Q: What are the two sequences?

A: The target is a putative tRNA adenosine deaminase-associated protein from Corynebacterium, possibly just one domain: MSASSFAVCLVRADNRWLASRFDLAAPEKFVQAAAAHVAGLRSEGPALALAAIEDDFFVIIRPQPGGAKLYISDALAATYDDYAQAVLDAMDAEVPEVDNIDDADPWPDGDDDILSDLGLSDQVLDVIAGDADAWASEQIDQILEELGVDASLDAIR

The starting binder is a 66-residue minibinder: SEEYERLRAIISDYIYYLKKHDPVKLYYVAEALKASGLADTKLYLKAANSFKKYVTKSGLDRILGQ

Folding the sequences together gives this model.
């Protein structure tokens, strides 16, 4: 739909980032489809996908031989969101079981170093993911800025 | 049941709409779901968590004391 759920592919080429949007697959195929889309570009440089789900949380998918590195900003979302569930399933992580959801705070999960070789340390990523004042689209814009992507989400097609 | 799943989809779409256009109403939707015996459902959790995130993002958590 509009800006609330979307997927963006980033490819490093010629010392800059090329960014494009692609279709968000159904939840049960989401991780595989995003990884295949990125891998299908046959980039010689780094390439990854960023997705936002209902502007609620974001996911990073970075394909590698034998699978993908994954990061989710809110693992607690898997208690109610099928995309988050699919990410945790792909990590072989169990969905959190909380007796009192009102007292549970969201937490990120996955490969904390997923962007560290690209200049976005695990510490900075943790700060971005933990920003309770930001929508997922704003968190993705912060990631784009930290990676040195010249365009904001609104300019990406 | 299949009828229940269709109702869930309609309410989920409404929650999504409220997140964008009138997030204060998410509080009332969550309370209505709880009162109707749907408090253990993904719908309730979605509405409640969406409202909680709205309160945090808007700064209302200081005023509400949550």

Q: What is the site like?

A: It is mostly loops, with some helix and strand. Acidic target residues such as E54, D56 and D133 accompany nonpolar and aromatic ones such as L76, Y80, I101 and W135. All structures and binding effects here are computed, not measured, and may be mistaken. Each variant carries substitutions in the binder and is compared with the reference, the best design so far.

Q: What does L45A+K46A do?

A: Both positions are in helix 3, with unknown contacts because the starting binder has no reliable placement. The variant ranks lower. Its placement is also uncertain, so contacts offer no explanation.

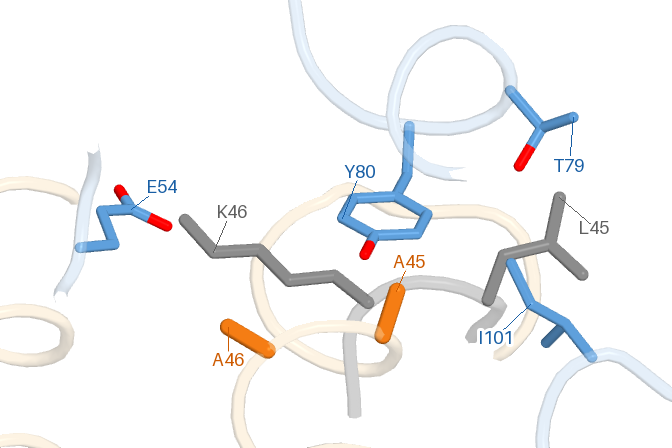
L45A+K46A near target E54, Y80 and I101, with old side chains gray, new ones orange and target residues blue. The close-ups each come from a single predicted structure, whose polar contacts are dashed; a bond that most other predictions lack is treated as absent in the text.

Q: And N49F?

A: N49, also in helix 3, likewise has no assignable partners. Predicted affinity is far higher, and this becomes the reference. The binder now docks convincingly, with F49 against target L76, Y80 and I101. An aromatic ring probably anchors it in this nonpolar patch as a small polar amide cannot.

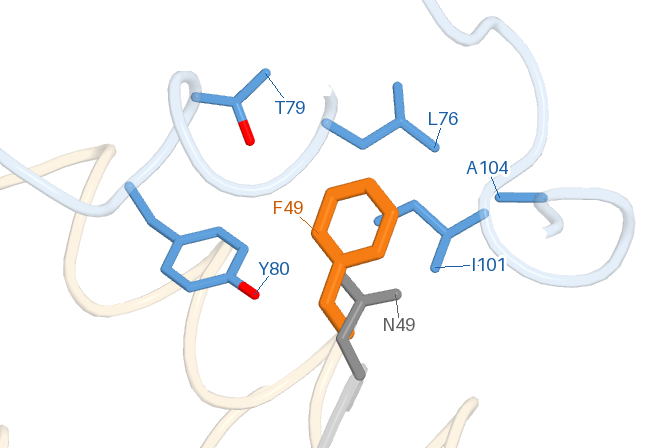
N49F with target L76, Y80 and I101.

Q: What about K42L?

A: K42, in helix 3, rests on target Y80 and forms a salt bridge with D82. The predicted effect is strongly negative. No dependable docking remains; leucine cannot pair with D82, which may contribute.

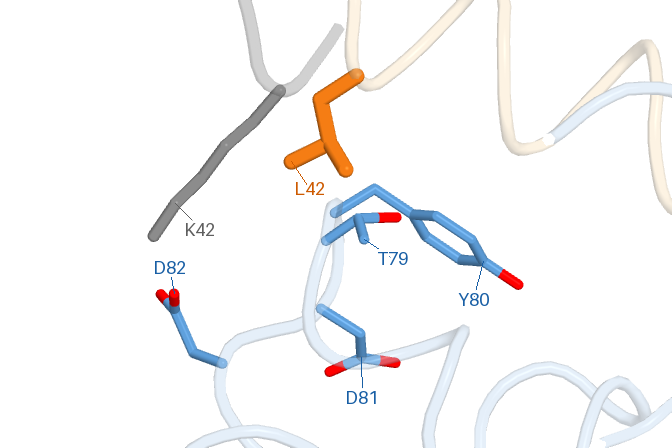
K42L with target Y80 and D82.

Q: How does K19Y+K42R+K46F fare?

A: Besides K42, this replaces K19 in helix 1, which pairs with target D56 and touches W135, and K46, which pairs with E54 and touches Y80. It ranks far lower. The binding arrangement becomes uncertain, and no single substitution can be blamed.

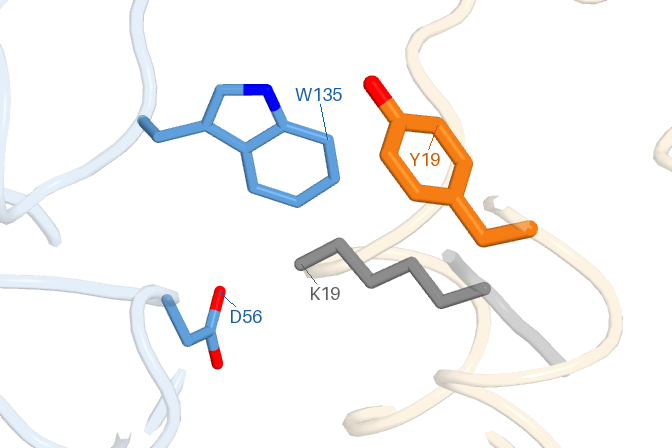
K19Y, overlaid on the earlier pose, with target D56 and W135.

Q: And R8K+K42M?

A: R8, in helix 1, has no consistent partner, while K42 meets target Y80 and D82. The pair is predicted to be very damaging. Docking is unresolved; methionine keeps a long chain without the charge, but its effect is not isolated.

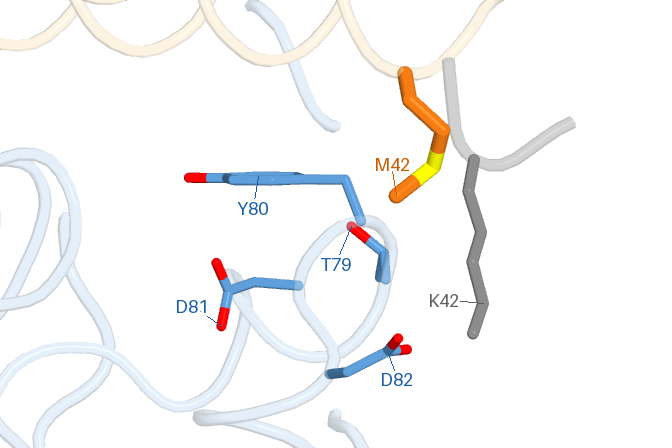
K42M with target Y80 and D82.

Q: What happens with K42R alone?

A: The lysine beside target Y80 and D82 becomes another cation. Predicted affinity is much lower. The binder has no clear placement, so positive charge alone seems insufficient here in this reference.

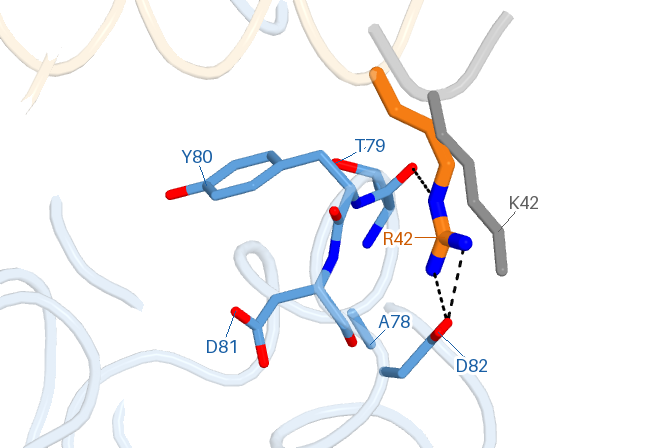
K42R with target Y80 and D82.

Q: What about S12R+T56R?

A: S12, in helix 1, makes no lasting contact, and T56, in helix 3, grazes target A132 and D133. The variant ranks far lower. Despite adding positive charge for an acidic target, it loses its defined position, for unclear reasons.

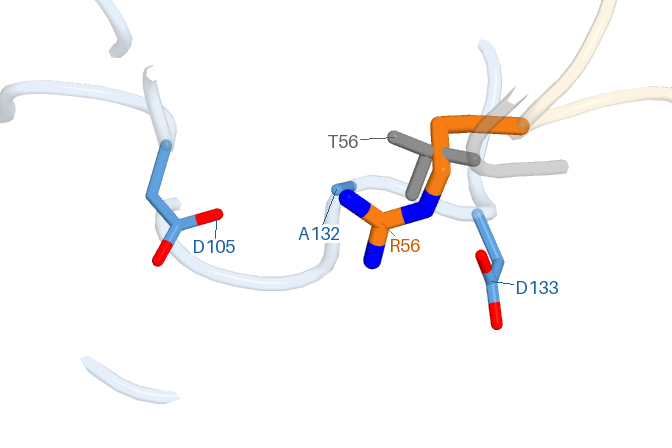
T56R with target D105, A132 and D133.

Q: And F49K?

A: F49 lies against target L76, Y80 and I101. The predicted effect is sharply negative. Docking becomes unreliable, as with asparagine, suggesting that this patch favors a nonpolar ring over a polar or charged group.

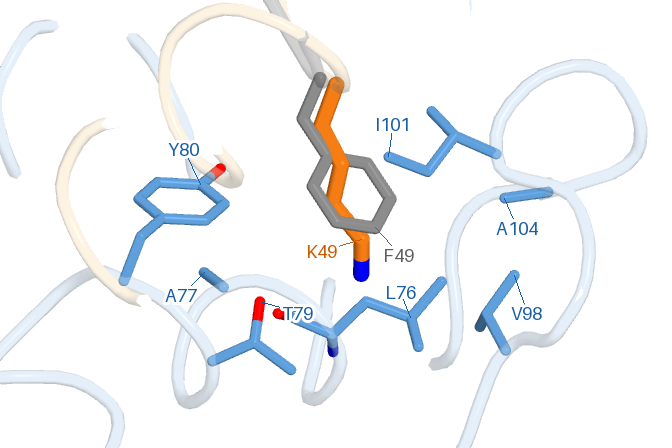
F49K, overlaid on the earlier pose, with target L76, Y80 and I101.

Q: What does R8K+K19Y+K42R do?

A: R8 has no regular partner, K19 meets target D56 and W135, and K42 meets Y80 and D82. Predicted affinity falls steeply. No trustworthy arrangement emerges, and K42R could account for that, since it does the same alone.

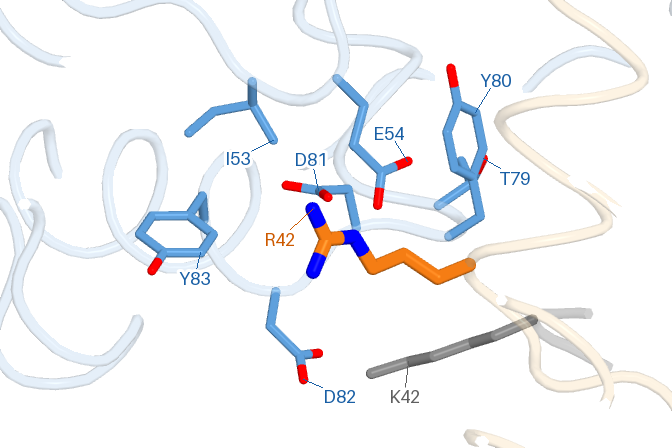
K42R, overlaid on the earlier pose, with target Y80 and D82.

Q: And K42A+K46F?

A: Both lysines flank target Y80, pairing with D82 and E54 respectively. The combination is predicted to be highly damaging. Placement is again uncertain; losing both salt bridges at once may matter, though the two effects cannot be separated.

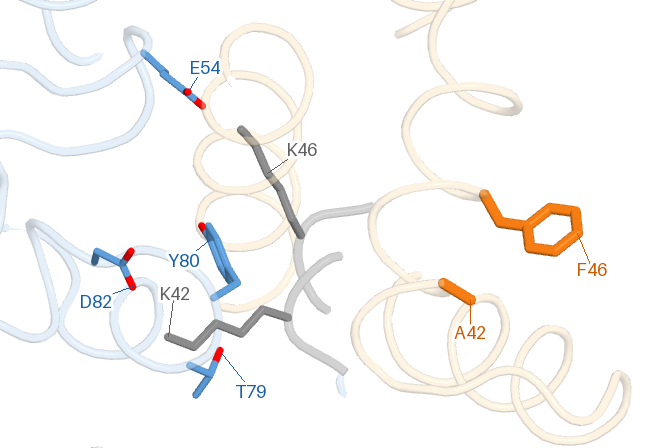
K42A+K46F, overlaid on the earlier pose, with target E54, Y80 and D82.

Q: How about K19H+T56H?

A: K19 contacts target D56 and W135, while binder T56 brushes A132 and D133. This ranks lower. H19 still touches W135 and H56 sits against A132, but the salt bridge to target D56 disappears, plausibly because histidine is shorter and mostly neutral.

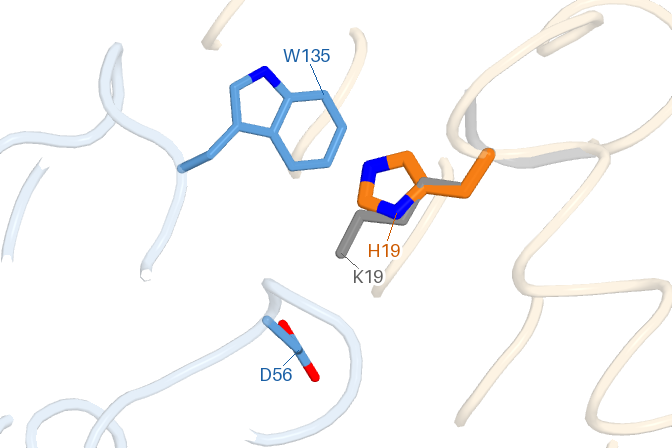
K19H with target D56 and W135.

Q: What about K57E?

A: K57, in helix 3, hydrogen-bonds to the target backbone at A132, D133 and A134, and lies against D133 and W135. Predicted affinity is far lower. The binder no longer settles into place. Glutamate cannot donate those hydrogen bonds and is probably repelled by the acidic loop.

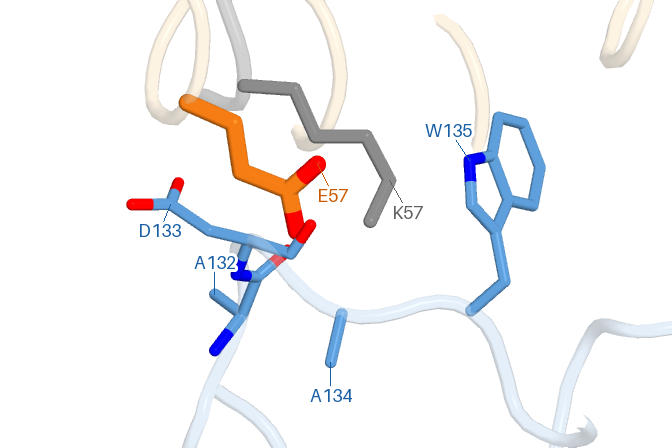
K57E, overlaid on the earlier pose, with target A132, D133, A134 and W135.

Q: And R8K+K46F?

A: R8 lacks a steady partner, while K46 pairs with target E54 and touches Y80. The predicted effect is positive, making this the reference. K8 has no steady partner either, and F46 rests on Y80. The binder shifts: its K19 leaves target D56 and W135 for E54, its K53 reaches D56, and its D13 moves away from the like-charged E54. Aromatic packing and reduced repulsion may help, but neither substitution is isolated.

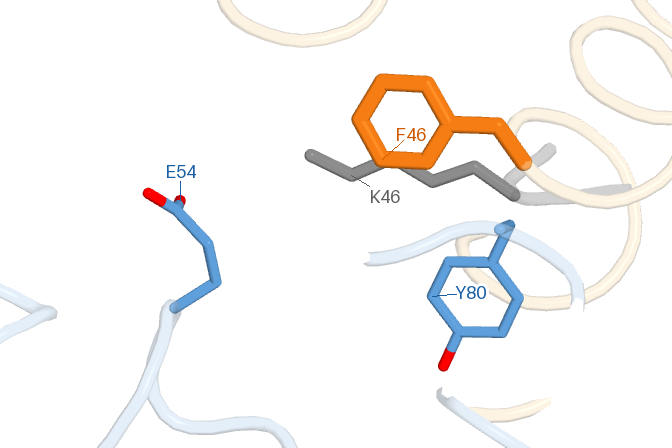
K46F with target E54 and Y80.

Q: What does Y16K+L45I do?

A: Y16, in helix 1, leans on target E54, and L45 on I101. The variant ranks far lower. K16 finds no stable partner, I45 meets T79 instead, and binder K42 loses Y80 and D82. Isoleucine's branching may disturb the fit, though losing the tyrosine could also matter.

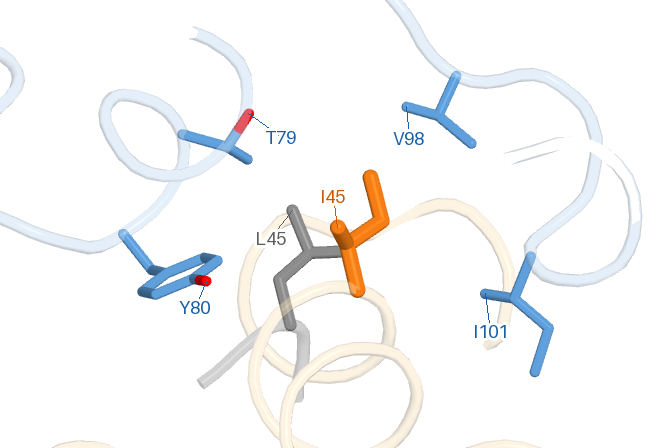
L45I with target T79, Y80 and I101.

Q: And Y16R+K42P+K57R?

A: Y16 touches target E54, K42 meets Y80 and D82, and K57 lies along D133, A134 and W135, hydrogen-bonding to the A134 backbone. The set is predicted to be advantageous and becomes the reference. R16 and the unchanged K19 both form salt bridges with E54. R57 keeps the loop contacts, adding a salt bridge to D56 and hydrogen bonds to the D55 and D56 backbone. P42 only skims T79 and Y80, so the D82 bridge is dispensable here. Arginine's reach and multiple donors may explain the gain, but credit belongs to the set.

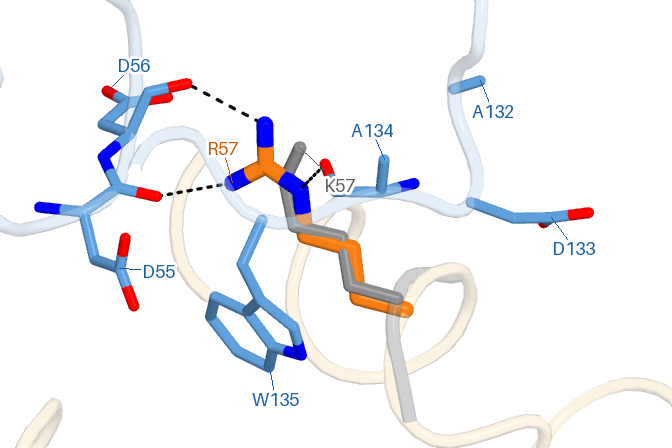
K57R with target D55, D56, A134 and W135.

Q: What about K20R+F49W+R57M?

A: K20, in helix 1, has no persistent contact. F49 now touches target Y80, V98, I101 and A104, and R57 links D55 and D56 with the A134 loop. The predicted effect is strongly negative. Docking becomes doubtful: methionine cannot reproduce arginine's polar network, and tryptophan may be too bulky, but neither appears alone.

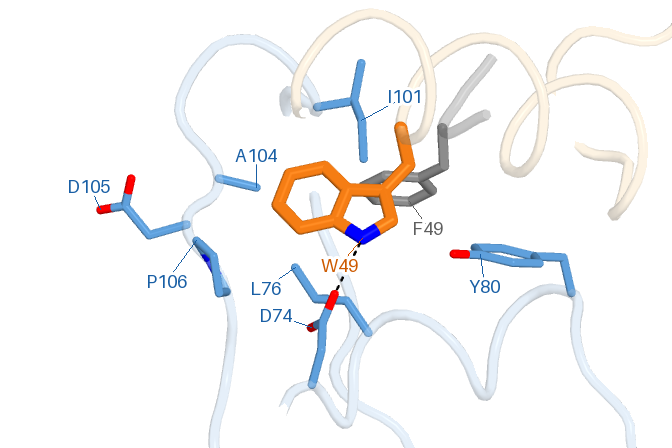
F49W with target L76, Y80, I101 and A104.

Q: And K19Y+L33F?

A: K19 pairs with target E54, while L33, in helix 2, has no steady target contact. Predicted affinity is much lower. Y19 touches W135 without the salt bridge, and F33 gains no partner. Binder R16, Y44 and L45 lose packing on E54, I101 and Y80 respectively, a rearrangement either substitution might cause.

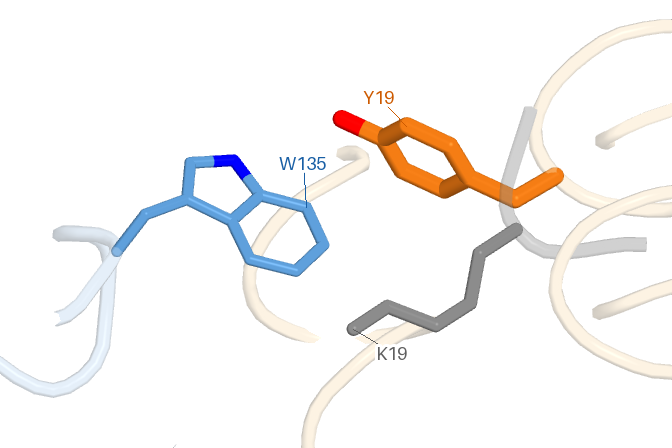
K19Y with target W135, the old binder overlaid on the new pose.

Q: How does S12R+P42R+T56R fare?

A: S12 has no regular partner, P42 lightly touches target T79 and Y80, and T56 rests on A132. It ranks lower. R12 remains unpartnered, yet R42 pairs with D82 and hydrogen-bonds to the A78 and Y80 backbone, and R56 pairs with D105 and D133. These added contacts do not explain the decline.

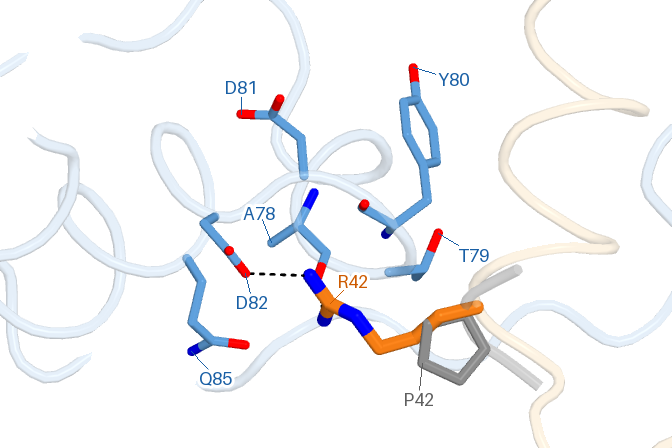
P42R with target A78, Y80 and D82.

Q: Which design is best overall?

A: The one carrying R8K+Y16R+K42P+K46F+N49F+K57R, which ranks far higher than the start and has a confidently predicted interface: SEEYERLKAIISDYIRYLKKHDPVKLYYVAEALKASGLADTPLYLFAAFSFKKYVTRSGLDRILGQ

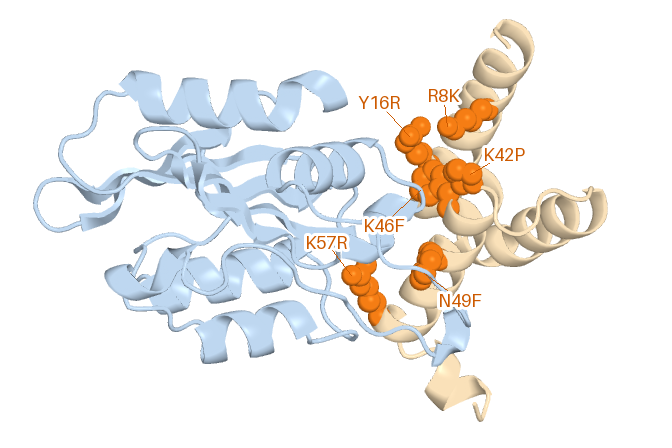
The final complex, with the target pale blue, the binder pale orange and side chains differing from the start as orange spheres.

Q: What does this target want from a binder?

A: The predictions favor a nonpolar anchor bordered by well-placed cations. Binder F49 is the best-supported anchor, contacting target Y80, V98, I101 and A104, while Y44, L45 and F46 extend the packing over I101 and Y80.

Around it, long basic side chains suit the target's acids: binder R16 and K19 meet E54, K53 meets D56 and D74, and R62 meets D133, while K52 lies against I101 and D102. Position 57 favors a positive hydrogen-bond donor, with arginine reaching both target D56 and the loop backbone.

The predictions disfavor asparagine or lysine at 49 and glutamate at 57. Every variant replacing K19 also ranks lower, though always with other substitutions. Position 42 is sensitive, with proline appearing only as part of a favorable set. Extra arginines at 12, 42 and 56 bring no predicted benefit together, even when new salt bridges form.